The starting design is a 67-residue minibinder with three helices, set against Clp protease from Actinomycetes.

Target sequence: MRSVIERAAEEAQEAGSRTIEAEHLLLAIAAADEDTTRELLAWAGLDHRAVGDALQREFEHSLGTAGVTAADQEVLRPRRGERRPSDAGTSAKLALERGMAAAGDKKDLRPAHILLGILELRAGTVPRALALAGVDRRELRARTQAAISDDGRQGPPEKPGKASR

Starting binder: DRSERIAWFAQFIYHFFSNGAADAYDYEEEEEEEDDDDDDEEAAARRASLFTLYLWLFEELLEAILN

Predicted starting complex, target first:
Amino acid sequence: MRSVIERAAEEAQEAGSRTIEAEHLLLAIAAADEDTTRELLAWAGLDHRAVGDALQREFEHSLGTAGVTAADQEVLRPRRGERRPSDAGTSAKLALERGMAAAGDKKDLRPAHILLGILELRAGTVPRALALAGVDRRELRARTQAAISDDGRQGPPEKPGKASR
Amino acid sequence: DRSERIAWFAQFIYHFFSNGAADAYDYEEEEEEEDDDDDDEEAAARRASLFTLYLWLFEELLEAILN
């Protein structure tokens, strides 16, 4: 779990952000390749690259709405920061707090809980990016909650039902 | 540079809790402007979650130091 936070800081640095935000946590979870979160994201058509693409589309959409041309958007594109940020922004703090609330006990905290905390954000970059990408955030949140509740079962989500007919 | 990784994580914990939960409230404030009719129970639950998160982060720091 510490590696997710450390990777999120690297993602924030790469994006030129001075703070770690929820989108950086989401990128870190996608990069962790942990089975539960990988399958949840894959259901939504997401992997690390697709999350990055969705965030880029949100960036471009926001600047386009403000009247910024495509050429000016390229000039304004943030570059990799000089230092890895250690300051969690408000969206990351809220996502982690909500993730811990979902886990209930610190020994039970897993990447899926952080993903759930991210998906509960109602404002900011992540919900806008997911909406633009056509991701059903409510359904993804419900599936994430179900996967957390099923974590004590014997292994990966049940898939054979479609093949067993 | 194990020492740098430990120092970075200690800074992360410090910044996380030095800025306080008030910043986290403001993130979605415009939709939930304010509602204080049952805030004592909600505040206590939120403080418990934040305390549990602090303990988890501190244990992760200790594991980094010991390993």

The binder's first helix lays Trp8, Phe12 and Phe16 along the target, from Ile5 and Ile20 past the Arg84 to Ala88 loop to Leu96. Its third helix brings Leu53 and Trp56 against the target's Met100, with salt bridges from binder Arg46, Glu59 and Glu60 to target Glu97, Lys106 and Arg2, respectively. The acidic second helix reaches the target's Arg98 and Arg122. Every structure and outcome here is computed, and no affinity has been measured. Each candidate is built on the running best and compared with it, and the edited residues are always the binder's.

## Position 56

Changing tryptophan 56 to methionine gives a candidate predicted to bind far more weakly, with no reliable placement on the target. In the starting design, Trp56 spans the target's Met1, Ile5, Met100, Lys106 and Leu109. Methionine is also hydrophobic, but a thin, flexible chain probably cannot cover this patch as the broad indole does.

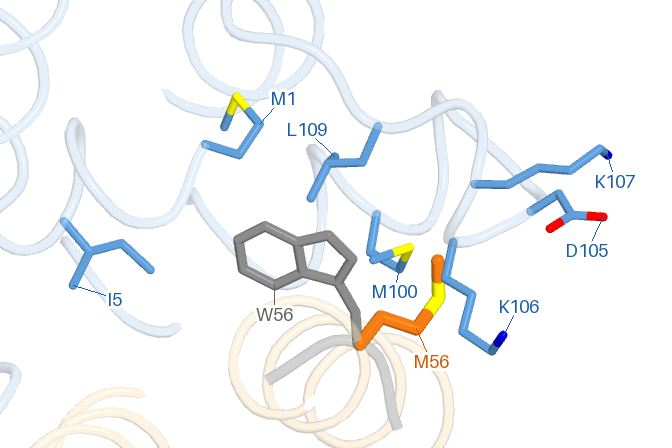
Tryptophan 56 to methionine, overlaid on the earlier pose near Ile5, Met100 and Leu109, with the old side chain gray, the new one orange and target residues blue. Each close-up shows one of several predicted models, with close polar atoms joined by dashes; a bond that most other predictions lack is treated as absent in the text.

## Positions 12, 31 and 32

This candidate combines phenylalanine 12 to valine, glutamate 31 to glutamine and glutamate 32 to tryptophan. Predicted binding is far weaker, and the pose becomes uncertain. Valine shortens a side chain that reached the target's Ile5, Ile20 and Ala88, while glutamine removes the charge that paired with target Arg122. Glu32 had no stable partner. The blame cannot be divided among these edits.

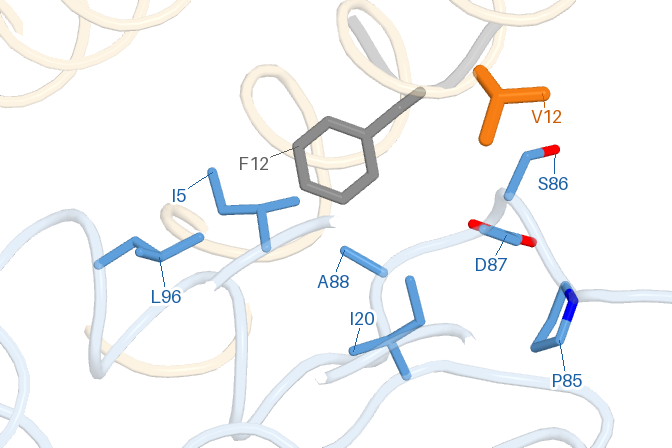
Phenylalanine 12 to valine, overlaid on the earlier pose beside target Ile5, Ile20 and Ala88.

## Position 13

With isoleucine 13 changed to threonine, the binder is predicted to bind more weakly. Neither residue keeps in contact with the target, so the interface offers no explanation. A small polar residue may support the binder's own fold less well.

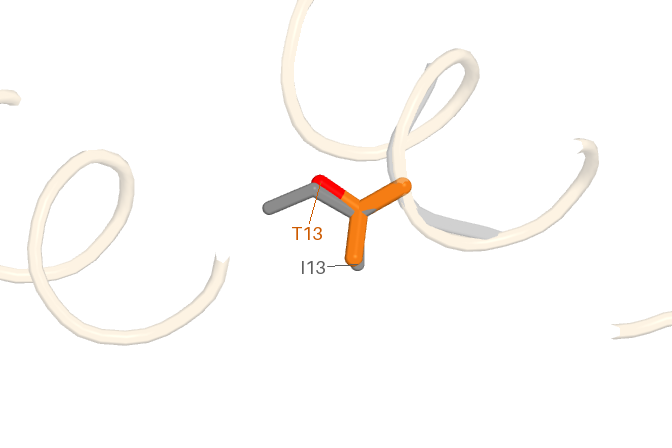
Isoleucine 13 to threonine, with no target residue near enough to draw.

## Positions 8, 16 and 52

Tryptophan 8 to lysine, phenylalanine 16 to valine and threonine 52 to glutamine together make a candidate predicted to bind much more weakly. No dependable pose emerges. Trp8 lay between the target's Ile5 to Ala9 stretch and its Arg84 to Ser86 loop, hydrogen bonding to the Pro85 backbone. Phe16 covered target Ala88, Lys93 and Leu96, and Thr52 met Met100 and Lys106. Losing both rings is a plausible cause, though no edit is isolated.

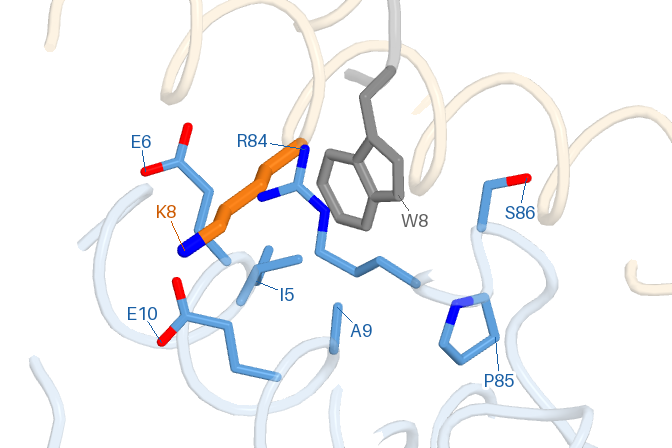
Tryptophan 8 to lysine, overlaid on the earlier pose among target Ile5, Ala9, Arg84 and Pro85.

## Positions 15, 27 and 59

The edits are histidine 15 to asparagine, tyrosine 27 to glutamate and glutamate 59 to aspartate. This candidate is predicted to bind more tightly and becomes the running best, with all three carried forward.

His15 simply rested against the target's Asp87. Asn15 keeps that contact and adds hydrogen bonds to Ser86, including its backbone, as suits a small amide beside a loop. Binder Gln11 and Phe12 now touch Ser86 too, and Thr52 reaches target Asp105. The shorter Asp59 preserves the salt bridge to target Lys106.

Meanwhile, Glu27 gives up the tyrosine's contacts with target Thr90, Ser91, Leu121 and Ala123, and binder Glu28 lets go of Leu94 and the Arg122 backbone. A closer fit along the loop may outweigh those losses, but the gain belongs to the edits as a set.

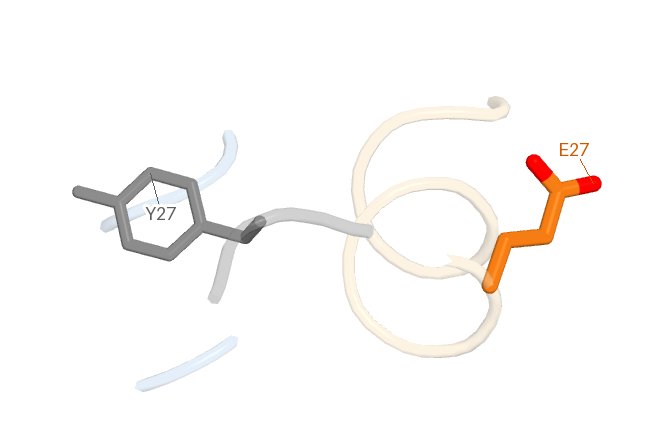
Tyrosine 27 to glutamate, with the old binder overlaid on the new pose and no target residue near enough to draw.

## Position 46

Swapping arginine 46 to glutamate weakens predicted binding. Arg46, on the third helix, lay against the target's Glu97 and formed a salt bridge with it, whereas Glu46 has no lasting contact. An acid facing another acid is the likely problem. Contacts also shift along the first helix, where Phe12 loses target Ser86. Arginine stays.

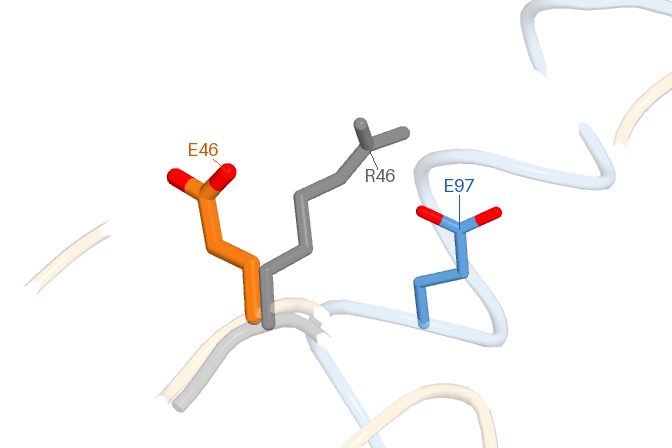
Arginine 46 to glutamate, beside target Glu97.

## Position 52

Threonine 52 to leucine leaves predicted binding about the same. Thr52 touches the target's Met100, Asp105 and Lys106, while leucine keeps only Met100, and binder Asp59 no longer lies as closely against Lys106. A hydrophobic match with methionine may offset the lost contacts. The running best keeps threonine.

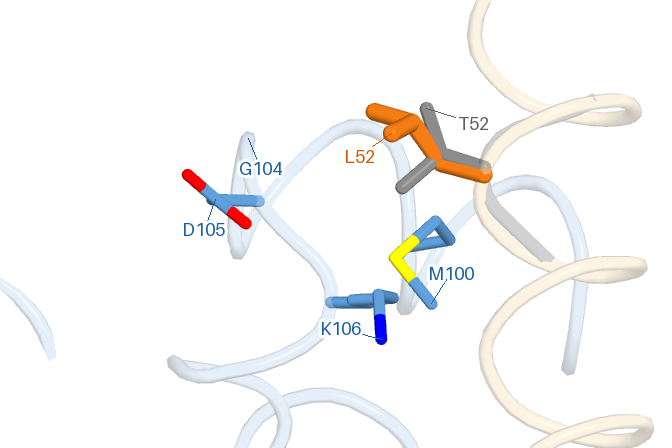
Threonine 52 to leucine, near target Met100, Asp105 and Lys106.

## Positions 12, 46 and 55

Here phenylalanine 12 to tryptophan comes with arginine 46 to phenylalanine and leucine 55 to methionine. The candidate is predicted to bind far more weakly and cannot be placed with confidence. The larger ring may crowd the space between target Ile5, Ile20, Ser86 and Ala88, and Phe46 cannot form a salt bridge with Glu97. The contribution of Met55, replacing a leucine that touched target Lys106, is unknown.

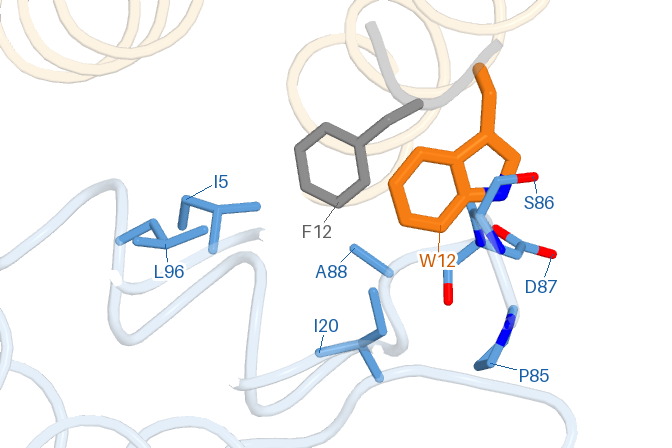
Phenylalanine 12 to tryptophan, overlaid on the earlier pose near target Ile5, Ile20 and Ala88.

## Position 12

On its own, phenylalanine 12 to serine makes predicted binding much weaker and leaves the pose unresolved. This isolates the position: a small hydroxyl replaces the ring that sat against the target's Ile5, Ile20, Ser86 and Ala88. Serine would presumably leave a gap in the hydrophobic center of the first helix's footprint.

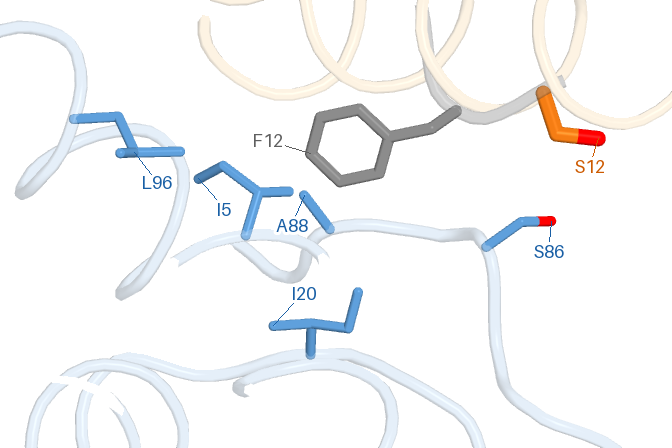
Phenylalanine 12 to serine, overlaid on the earlier pose near target Ile5, Ile20 and Ser86.

## Positions 9, 12 and 53

A candidate with phenylalanine 9 to isoleucine, phenylalanine 12 to leucine and leucine 53 to proline is predicted to bind far more weakly, with no settled pose. Phe9 touched the target's Glu6, Phe12 covered Ile5 and Ile20, and Leu53 lay on Leu96 and Met100. Proline lacks the backbone NH that a helix needs and may distort the third helix, so this says little about leucine at position 12 alone.

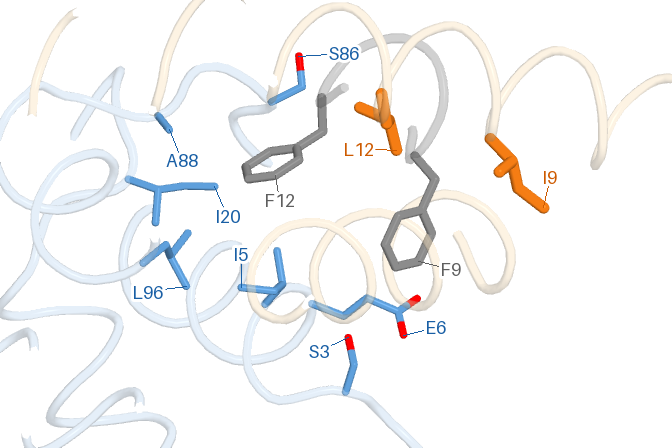
Phenylalanine 12 to leucine and phenylalanine 9 to isoleucine, overlaid on the earlier pose near target Ile5, Glu6 and Ile20.

## Position 49

Serine 49 to asparagine yields a binder predicted to bind more tightly, and it takes over as the running best. Serine touched only the target's Ala101. Asparagine keeps that contact, adds Met100, and hydrogen bonds to the backbone of Glu97 and Ala101. The longer amide appears to reach main-chain groups on the target helix that serine could not.

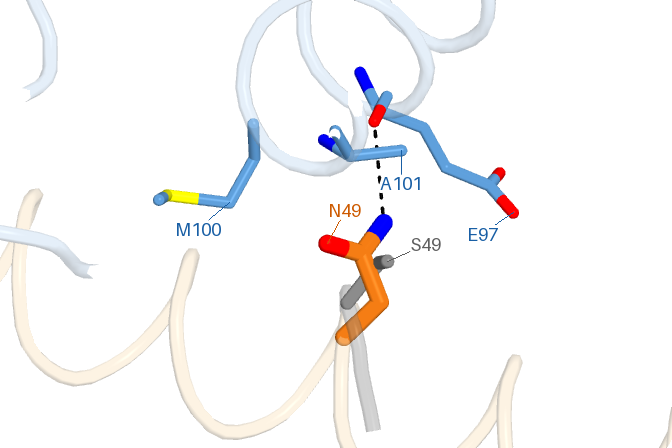
Serine 49 to asparagine, beside target Glu97, Met100 and Ala101.

## Position 16

When phenylalanine 16 goes to histidine, predicted binding falls sharply and the pose is no longer trustworthy. Phe16 lay against the target's Ala88, Lys93 and Leu96, with its backbone hydrogen bonded to Lys93. Histidine has the same backbone, so its smaller, more polar ring is probably a poor match for this largely nonpolar surface.

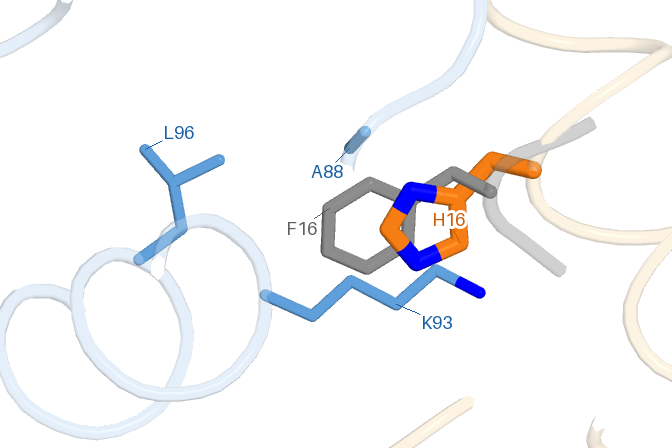
Phenylalanine 16 to histidine, overlaid on the earlier pose by target Ala88, Lys93 and Leu96.

## Position 40

Aspartate 40 to threonine makes no real difference to predicted binding. The position is early in the third helix, and neither side chain engages the target consistently. The edit is not kept.

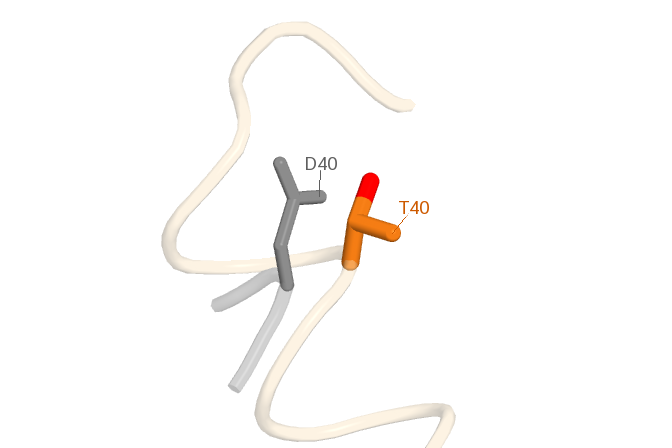
Aspartate 40 to threonine, with no target residue within drawing range.

## Position 19

With asparagine 19 changed to aspartate, predicted binding is essentially unchanged. This loop residue had a backbone hydrogen bond to the target's Lys93, and the aspartate only grazes that lysine. The added negative charge produces no salt bridge, and the lost bond seems to matter little. Asparagine remains.

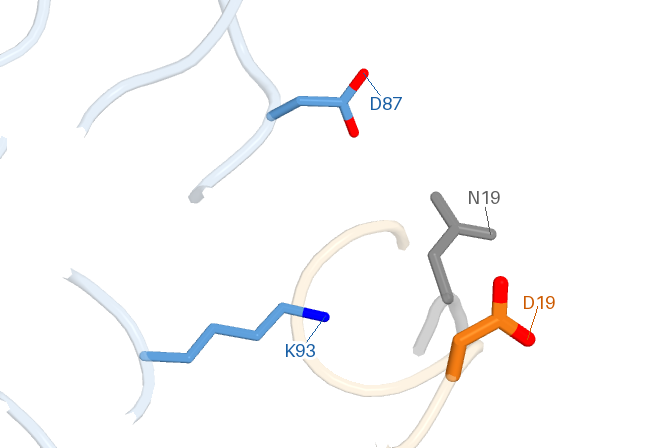
Asparagine 19 to aspartate, near target Asp87 and Lys93.

## Position 60

The candidate with glutamate 60 to leucine is predicted to bind more tightly and becomes the running best. By this stage Glu60 has lost its original salt bridge to the target's Arg2 and merely brushes Ser3. Leucine sits properly against Ser3. Replacing an unpaired charge with a nonpolar, helix-favoring side chain may make this edge easier to bury.

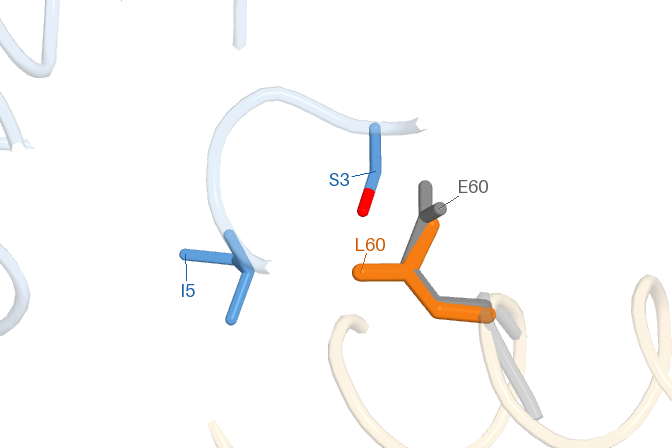
Glutamate 60 to leucine, next to target Ser3 and Ile5.

## An aromatic at position 55

Changing leucine 55 to phenylalanine produces a candidate predicted to bind much more weakly, without a credible pose. Leu55 touched only the target's Lys106, which hardly accounts for so large a drop. The rigid ring may fit poorly there or disturb the binder's own packing.

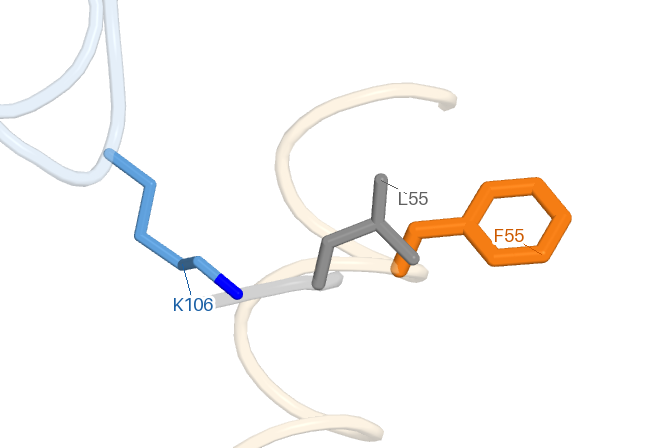
Leucine 55 to phenylalanine, overlaid on the earlier pose beside target Lys106.

## An acid at position 55

Leucine 55 to glutamate leaves predicted binding roughly level. Glutamate lies against the target's Lys106 as leucine did, without forming a salt bridge, and binder Asp59 regains close contact with that lysine. Taken with phenylalanine, this suggests that shape matters more here than hydrophobicity. Leucine is retained.

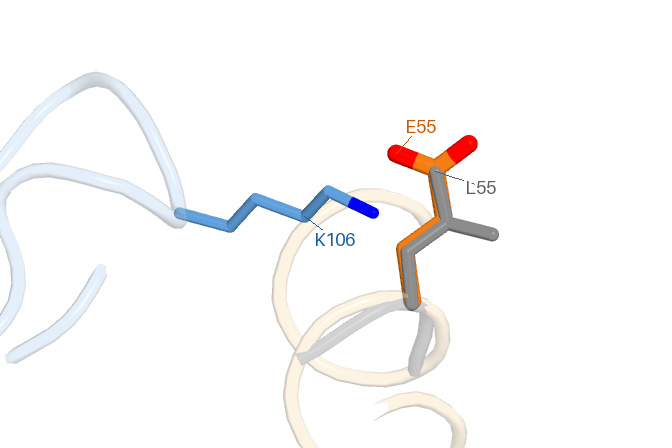
Leucine 55 to glutamate, beside target Lys106.

## Position 11

After glutamine 11 to glutamate, the binder is predicted to bind about as tightly as before. Both residues rest on the target's Ser86, and glutamate adds a hydrogen bond to it. That bond may only repay the cost of drawing a charge out of water. The edit is not carried forward.

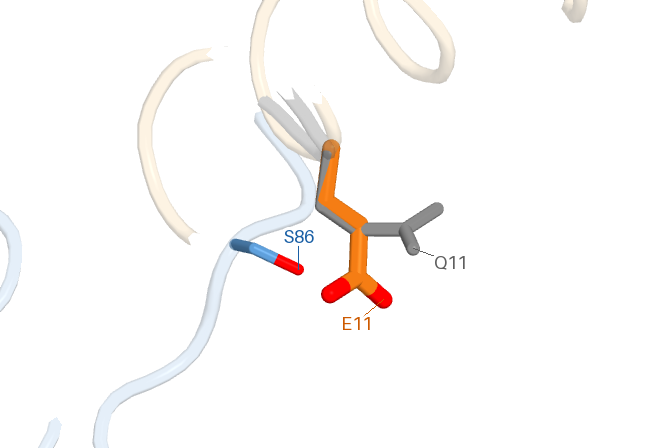
Glutamine 11 to glutamate, against target Ser86.

## What the target wants

The best design overall carries histidine 15 to asparagine, tyrosine 27 to glutamate, serine 49 to asparagine, glutamate 59 to aspartate and glutamate 60 to leucine. It is predicted to bind far more tightly than the start, and its interface is modelled with confidence.

Final binder: DRSERIAWFAQFIYNFFSNGAADAYDEEEEEEEEDDDDDDEEAAARRANLFTLYLWLFDLLLEAILN

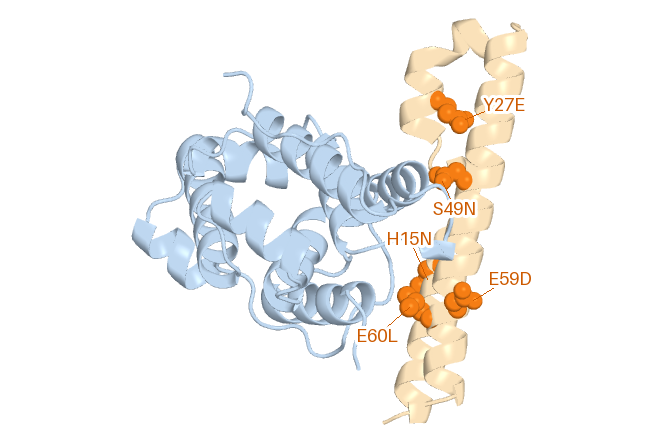
The whole final complex, with the target pale blue, the binder pale orange and side chains that differ from the start as orange spheres.

The predictions favor large aromatic residues at the binder's core positions: Phe12 against the target's Ile5 and Ile20, Phe16 against Ala88 and Leu96, and Trp56 across Ile5, Met100 and Leu109. Binder Trp8 and Leu53 extend this surface, although neither was tested alone.

Around that core, they favor an asparagine at binder position 49 to bond with the target's backbone, a positive charge at 46 facing Glu97, and leucine at 60 beside Ser3. Asn15 on target Ser86 and Asp59 paired with Lys106 also fit well, with support only from a combined edit. Binder positions 11, 19, 40 and 52 tolerate the substitutions tried, and 55 accepts glutamate.

The predictions argue against smaller or more polar residues in the aromatic core, an acid opposite the target's Glu97, phenylalanine at binder position 55, and threonine in place of binder Ile13, even though that residue has no steady contact with the target.